Mutations in a minibinder designed against a Hymenobacter winged helix-turn-helix domain

Target sequence: MQPIETTATPADLRLLLPHGAIADIARNLKMSHTAVSKALQKARPAHPAVAEAIRLIKEAGSQAVLHDLNLLNQ

Starting binder sequence: MSEAEREVREFEEQAEELKRLGRLAGRELRSIEFLKKIFPAFVALGLKEAVDEIESFARRVERELERMVERRLQ

Modelled complex:
Amino acid sequence: MQPIETTATPADLRLLLPHGAIADIARNLKMSHTAVSKALQKARPAHPAVAEAIRLIKEAGSQAVLHDLNLLNQ
Amino acid sequence: MSEAEREVREFEEQAEELKRLGRLAGRELRSIEFLKKIFPAFVALGLKEAVDEIESFARRVERELERMVERRLQ
Repeated sequence: MQPIETTATPADLRLLLPHGAIADIARNLKMSHTAVSKALQKARPAHPAVAEAIRLIKEAGSQAVLHDLNLLNQ
Repeated sequence: MSEAEREVREFEEQAEELKRLGRLAGRELRSIEFLKKIFPAFVALGLKEAVDEIESFARRVERELERMVERRLQ
């Protein structure tokens, strides 16, 4: 529960996305860049743009881990 | 302290252990810092499956680092 805390929240998904991801999401969903950005700011998981952003972030994380694991096997 | 804050703190402690093992293995692993960024966001959004996946990735990296450190000590 965060109402007592003074720490900054939260999940601004836009900060976690790879370069160009908002443009990609907008193109794929046929939305404006502004509409995608606002959806990501609200971060409602059921919204298609948010779902796509989460998928892209997960994929970026998976790729980073796989890259590191490959380095460890060299 | 909330359950979410505890979960994030515990992950940050694991990430510091991974960084220590990376130094012992002579590796700089970029995935660790990325996972540190996305973990709190996914916890805050209640994305349990994604949180579990990140924790699983961290454990896999830890196992590989421990194996690598052990080989270097031989």

The target comes from a Hymenobacter winged helix-turn-helix DNA-binding protein. The site is largely helical and hydrophobic, running from target Ile54 to Leu72, with Ala11, Leu13 and Leu16 alongside and charges at Lys58 and Asp68. The 74-residue binder meets it mainly through helices 2 and 3 and the loop preceding helix 2. All structures and effects on binding described here come from calculation, not experiment. Each trial mutates the baseline, the best binder so far, and is compared with it.

Trial 1. Two loop residues change: leucine 29 to phenylalanine and leucine 47 to tryptophan. Leu29 rests against target Asp68 and Leu72, and Leu47 against target Ile54. The pair is predicted to diminish binding greatly and is discarded. Both rings keep the same partners, so the contacts do not explain the loss; added bulk may strain either loop.

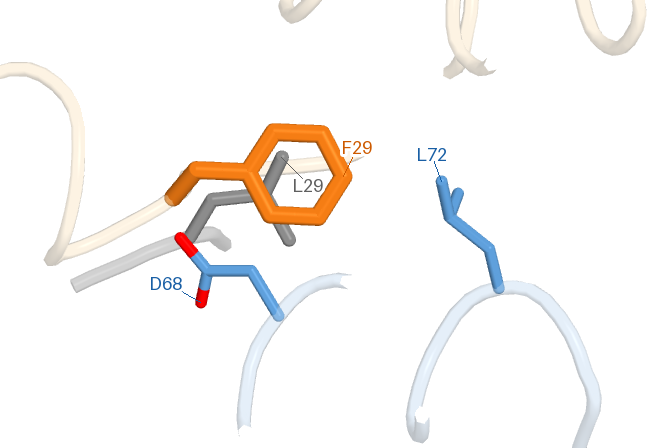
Leucine 29 to phenylalanine near target Asp68 and Leu72, with the old side chain gray, the new one orange and target residues blue. The close-ups each come from a single predicted structure, whose polar contacts are dashed; some don't hold up in repeat predictions, and the text doesn't count them.

Trial 2. The mutations are serine 31 to glycine in helix 2 and glutamate 64 to arginine in helix 3. Ser31 touches target Ala64 and Val65 and hydrogen-bonds to Asp68 through both side chain and backbone; Glu64 lies against target Leu69 and Leu72. Together they are predicted to boost binding, and both enter the baseline. Gly31 retains only the backbone bond, and Arg64 only Leu69. Binder Ile32 gains target Val65 and binder Ala25 gains Leu72, while some other contacts lapse. The binder may be settling more snugly, but this trial cannot apportion the credit.

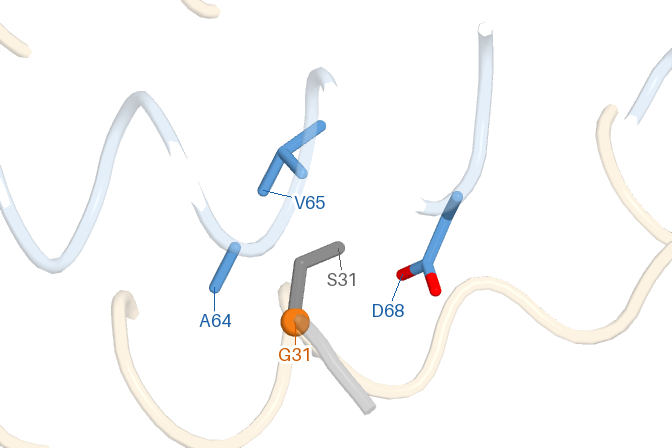
Serine 31 to glycine beside target Ala64, Val65 and Asp68.

Trial 3. Glutamate 28 to lysine, in the first loop, accompanies leucine 45 to methionine in helix 2. Glu28 grazes target Asp68, while Leu45 contacts target Leu13 and Ala43. The combination is expected to hurt and is dropped. Lys28 stays at the margin of Asp68, Met45 loses Ala43, and binder Phe42 loses Leu13. Looser hydrophobic packing is a possible cause, though neither mutation is isolated.

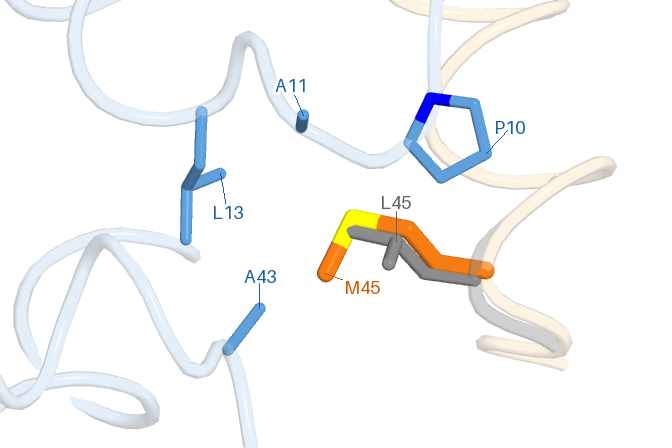
Leucine 45 to methionine near target Ala11, Leu13 and Ala43.

Trial 4. The single mutation is proline 40 to histidine, in helix 2, where the proline only brushes target Pro10. It is predicted to boost binding and joins the baseline. His40 has no lasting target contact, and binder Phe34 loses target Leu16, so the contacts do not account for the gain. Proline lacks the amide hydrogen needed for helical hydrogen bonding, and replacing it may steady the helix.

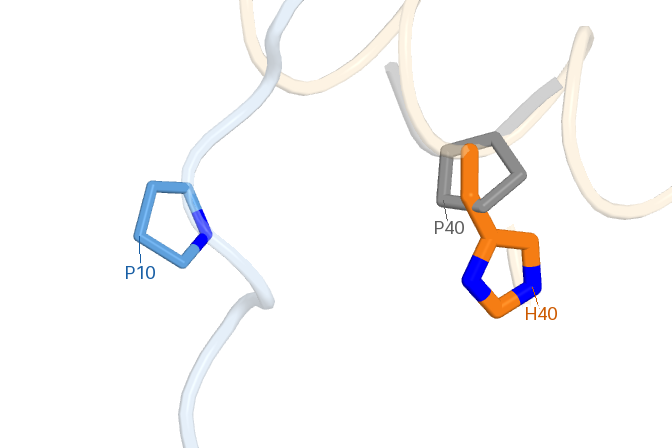
Proline 40 to histidine near target Pro10.

Trial 5. Helix 2 receives alanine 44 to glycine and leucine 45 to asparagine. Ala44 skims target Ala11; Leu45 contacts target Ala11, Leu13 and Ala43. Predicted binding is essentially unchanged, and the baseline stands. Gly44 grazes target Ala8 through Pro10. Asn45 keeps Ala43 and hydrogen-bonds to the Ala11 backbone, while binder Leu47 takes over Leu13, perhaps compensating for the lost leucine.

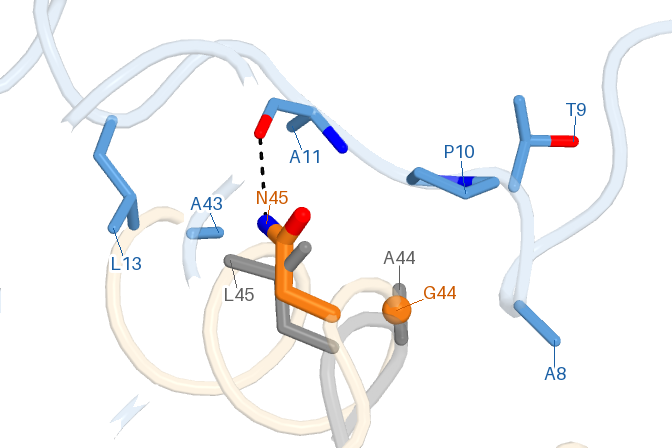
Alanine 44 to glycine and leucine 45 to asparagine near target Pro10, Ala11, Leu13 and Ala43.

Trial 6. Phenylalanine 34 to tyrosine, in helix 2, is paired with arginine 71 to glutamate in helix 3. Phe34 covers target Ala60 and Gly61; Arg71 has no stable partner on the target. The pair is expected neither to help nor to hurt and is not kept. Tyr34 preserves the ring's contacts, reaches target Leu16 and hydrogen-bonds to its backbone, while Glu71 stays unengaged. The new bond may only repay the cost of removing water from the hydroxyl.

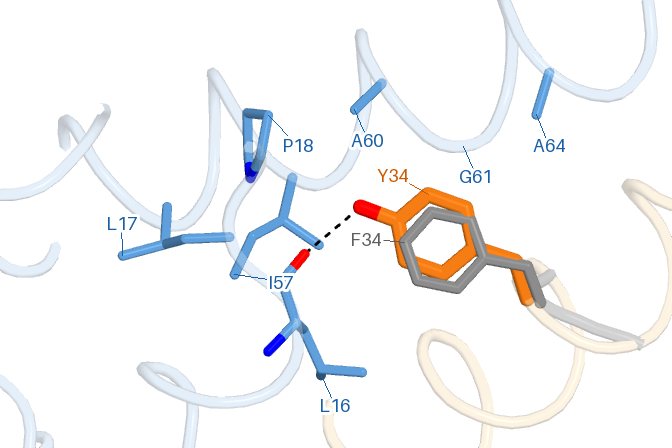
Phenylalanine 34 to tyrosine near target Leu16, Ala60 and Gly61.

Trial 7. Helix 3 takes alanine 50 to glutamate and leucine 65 to isoleucine. Ala50 lightly touches target Ile54, and Leu65 meets target Leu69. No appreciable change in binding is predicted, so neither is adopted. Glu50 leans on Ile54, and Ile65 keeps Leu69. Elsewhere, binder Phe34 regains target Leu16 while binder Phe42, Leu45 and Glu53 shed contacts, so gains and losses may cancel.

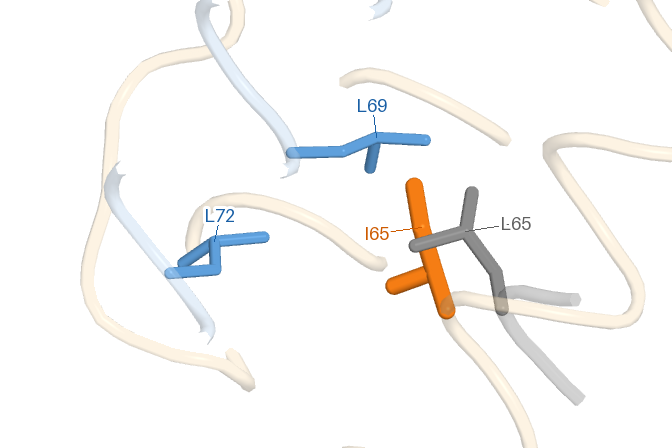
Leucine 65 to isoleucine near target Leu69 and Leu72.

Trial 8. Arginine 64 to glutamate restores the starting residue where the arginine lies against target Leu69. Predicted binding holds level, and Arg64 stays. Glu64 only grazes Leu69, so neither that packing nor the charge appears decisive. This points to Gly31 as the likely source of the gain in trial 2.

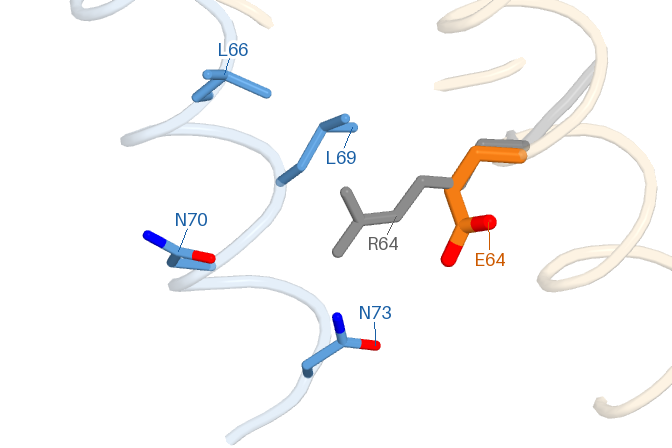
Arginine 64 to glutamate near target Leu66, Leu69 and Asn70.

Trial 9. Glycine 31 to isoleucine alters the helix 2 residue whose backbone hydrogen-bonds to target Asp68. This is predicted to diminish binding severely, and the glycine is retained. The complex can no longer be modelled reliably, so new contacts are unknown. With glycine apparently ahead of serine and isoleucine far behind, there is probably very little room against the target helix here.

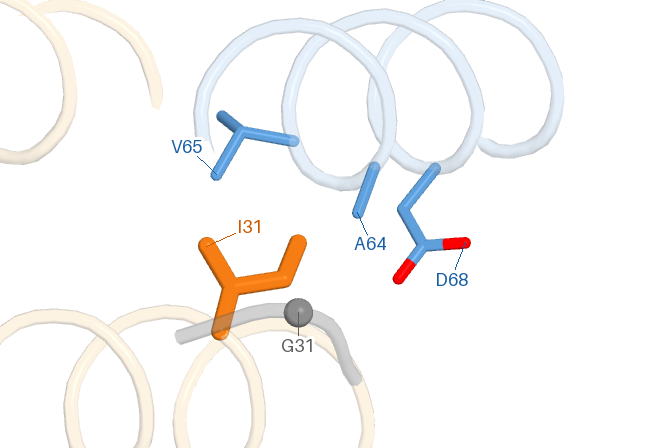
Glycine 31 to isoleucine with target Ala64, Val65 and Asp68.

Trial 10. Leucine 45 to asparagine returns, now with methionine 68 to lysine in helix 3. Leu45 touches target Ala11, Leu13 and Ala43, and Met68 touches target Leu72. The expected effect on binding is negligible, and the baseline remains. Asn45 again bonds to the Ala11 backbone as binder Leu47 picks up Leu13. Lys68 keeps Leu72 and hydrogen-bonds to target Asn73, suggesting that its long aliphatic stem can stand in for methionine.

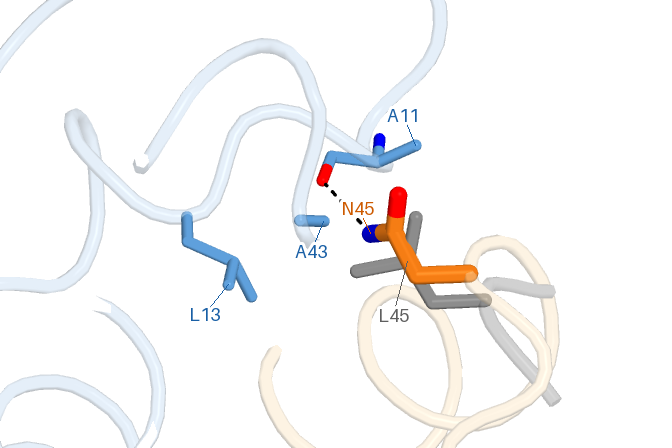
Leucine 45 to asparagine beside target Ala11, Leu13 and Ala43.

Trial 11. Arginine 71 to serine shortens a residue near the binder's C-terminus that has no persistent target contact. Binding is predicted to stay much the same, and the mutation is set aside. Ser71 is equally unengaged, consistent with a position outside the interface.

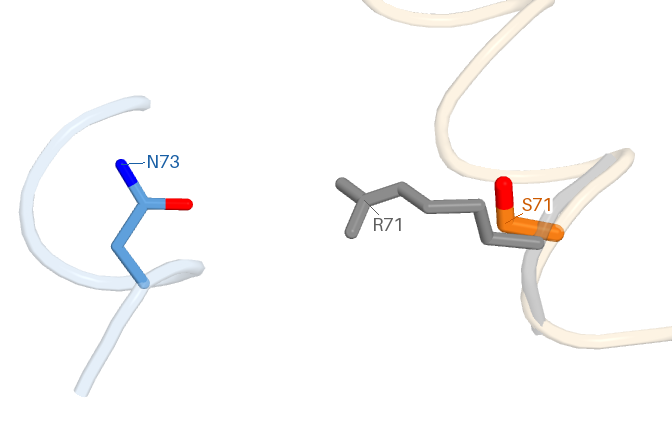
Arginine 71 to serine with target Asn73.

Trial 12. The mutation is glycine 26 to isoleucine, in the first loop, where the glycine skims target Leu72. It is expected to hurt and is rejected. Ile26 reaches target Leu71, but the surroundings rearrange: binder Arg27 loses Leu71 and Leu72, and binder Leu24 replaces Ala25 on Leu72. Glycine probably permits a turn that a branched residue distorts.

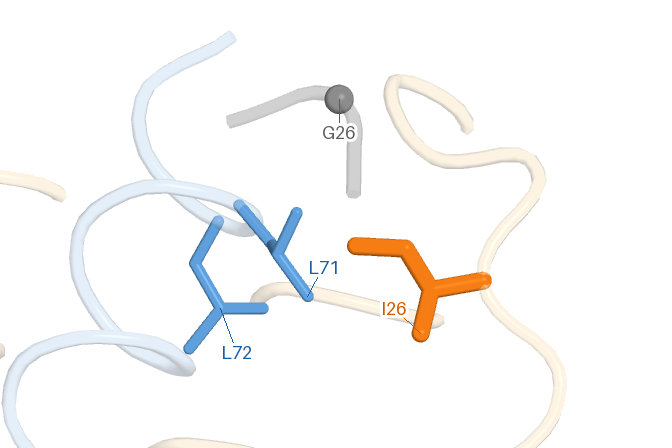
Glycine 26 to isoleucine near target Leu71 and Leu72, with the old binder laid onto the new pose.

Trial 13. Alanine 44 to threonine enlarges a helix 2 residue in faint contact with target Ala11. The prediction is for similar binding, so the alanine stays. Thr44 meets Ala11 more fully, but this peripheral contact seems to be worth little.

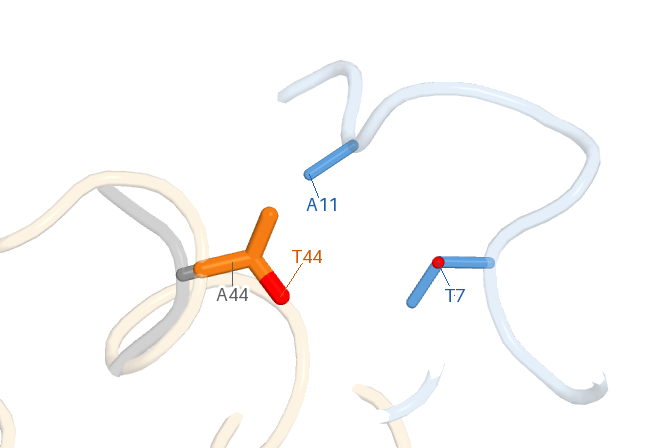
Alanine 44 to threonine near target Thr7 and Ala11.

Trial 14. At the start of helix 2, arginine 30 to methionine replaces a residue whose backbone hydrogen-bonds to target Asp68. It is expected to make little difference and is not carried forward. Met30 makes the same bond, which presumably needs no positive side chain.

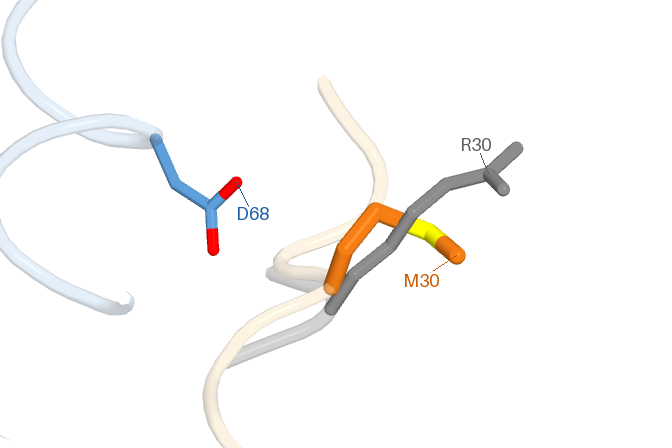
Arginine 30 to methionine beside target Asp68.

Trial 15. Leucine 29 to isoleucine reshapes a loop residue resting on target Asp68. Predicted binding scarcely moves, and the leucine remains. Ile29 adds target Val65 and Leu69, binder Arg27 forms a salt bridge with Asp68, and binder Arg64 bonds to target Asn70. These gains may be offset as binder Gly31 loses its bond to Asp68 and binder Ile32 leaves Val65.

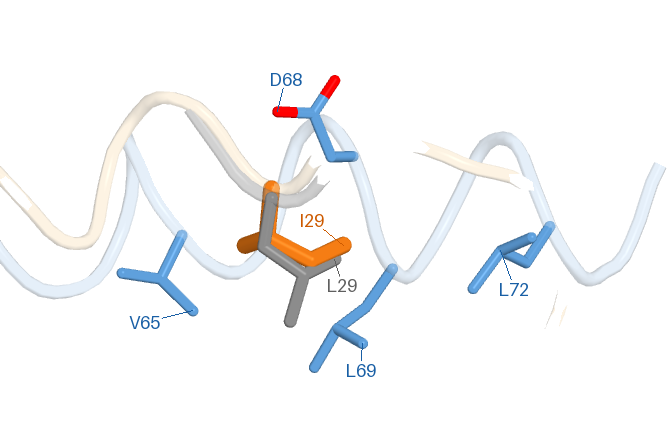
Leucine 29 to isoleucine among target Val65, Asp68, Leu69 and Leu72.

Trial 16. In helix 2, alanine 41 to valine changes a residue that brushes target Ala11 and Leu16. No real shift in binding is predicted, leaving the baseline intact. Val41 sits more firmly against both, though its weaker helix preference may cancel any benefit.

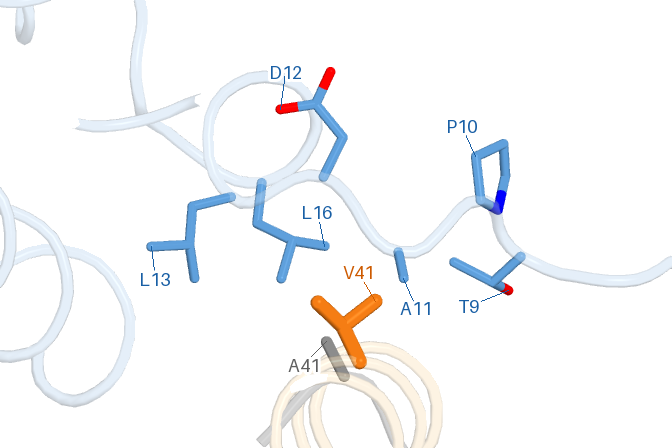
Alanine 41 to valine near target Ala11, Leu13 and Leu16.

Trial 17. Isoleucine 32 to valine, in helix 2, comes with glutamate 53 to serine in helix 3. Ile32 contacts target Val65, and Glu53 lies along target Lys58. The pair is expected to be about neutral and is passed over. Val32 only grazes Val65, while Ser53 touches and hydrogen-bonds to Lys58. A smaller hydrophobic residue and an uncharged polar one thus seem acceptable, at least together.

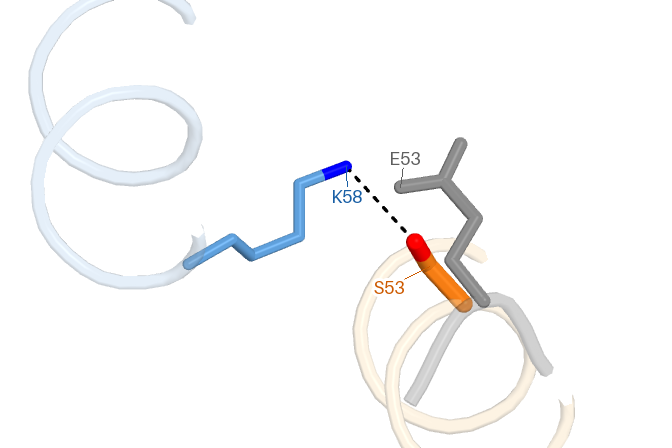
Glutamate 53 to serine beside target Lys58.

Trial 18. Isoleucine 32 to glutamate is combined with arginine 71 to glutamine. Ile32 sits against target Val65, whereas Arg71 holds no regular target contact. A large drop in binding is predicted, and both are discarded. Glu32 hardly reaches Val65, Gln71 stays free, and binder Arg72 bonds to the backbone of target Leu72. Since position 71 tolerates other replacements, Glu32 is the likelier cause, though it is not isolated. Val32 also loosens the Val65 contact, so the probable problem is a charge in hydrophobic surroundings.

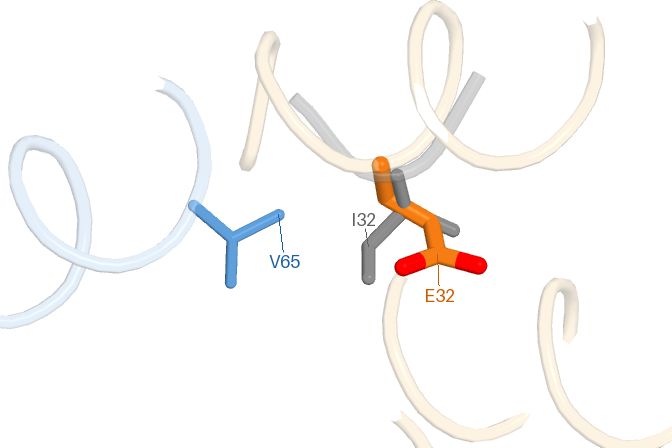
Isoleucine 32 to glutamate beside target Val65.

The best design is the baseline from trial 4, carrying serine 31 to glycine, proline 40 to histidine and glutamate 64 to arginine. Its interface is modelled with confidence, and it is predicted to bind far better than the starting binder.

Final binder sequence: MSEAEREVREFEEQAEELKRLGRLAGRELRGIEFLKKIFHAFVALGLKEAVDEIESFARRVERRLERMVERRLQ

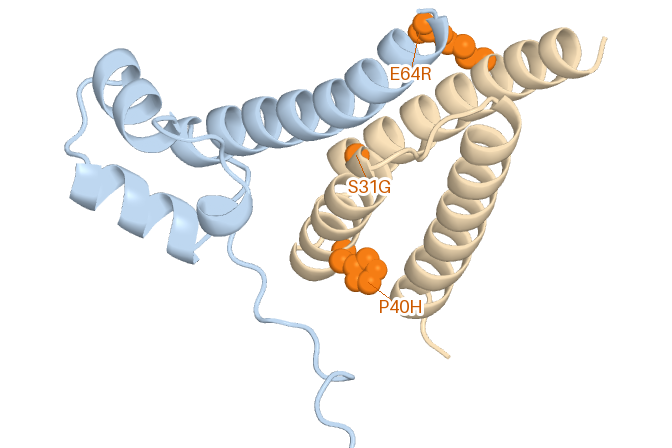
The final complex, with the target pale blue, the binder pale orange and side chains that differ from the start as orange spheres.

For this target, the predictions favor a close-fitting hydrophobic face. Binder Phe34 and Leu35 cover target Ala60, Gly61 and Val65; binder Ile38, Phe42 and Leu47 cover target Leu13, Leu16, Ile54 and Ile57; and binder Phe57, Val61, Leu65 and Met68 follow the target helix from Ser62 to Leu72. Several of these are never mutated, so their importance is inferred from the model. Target Asp68 is met by the backbone of binder residues 30 and 31, and target Lys58 by a polar residue at binder position 53.

Within the binder, the predictions favor glycine at 26 and 31, an aliphatic side chain at 32, and histidine over proline at 40. Positions 30, 41, 44, 64 and 71 appear permissive, and extra hydrogen bonds at the rim bring no evident gain. They disfavor branched bulk at 26 or 31, aromatic rings at 29 and 47 together, lysine 28 combined with methionine 45, and probably a negative charge at 32.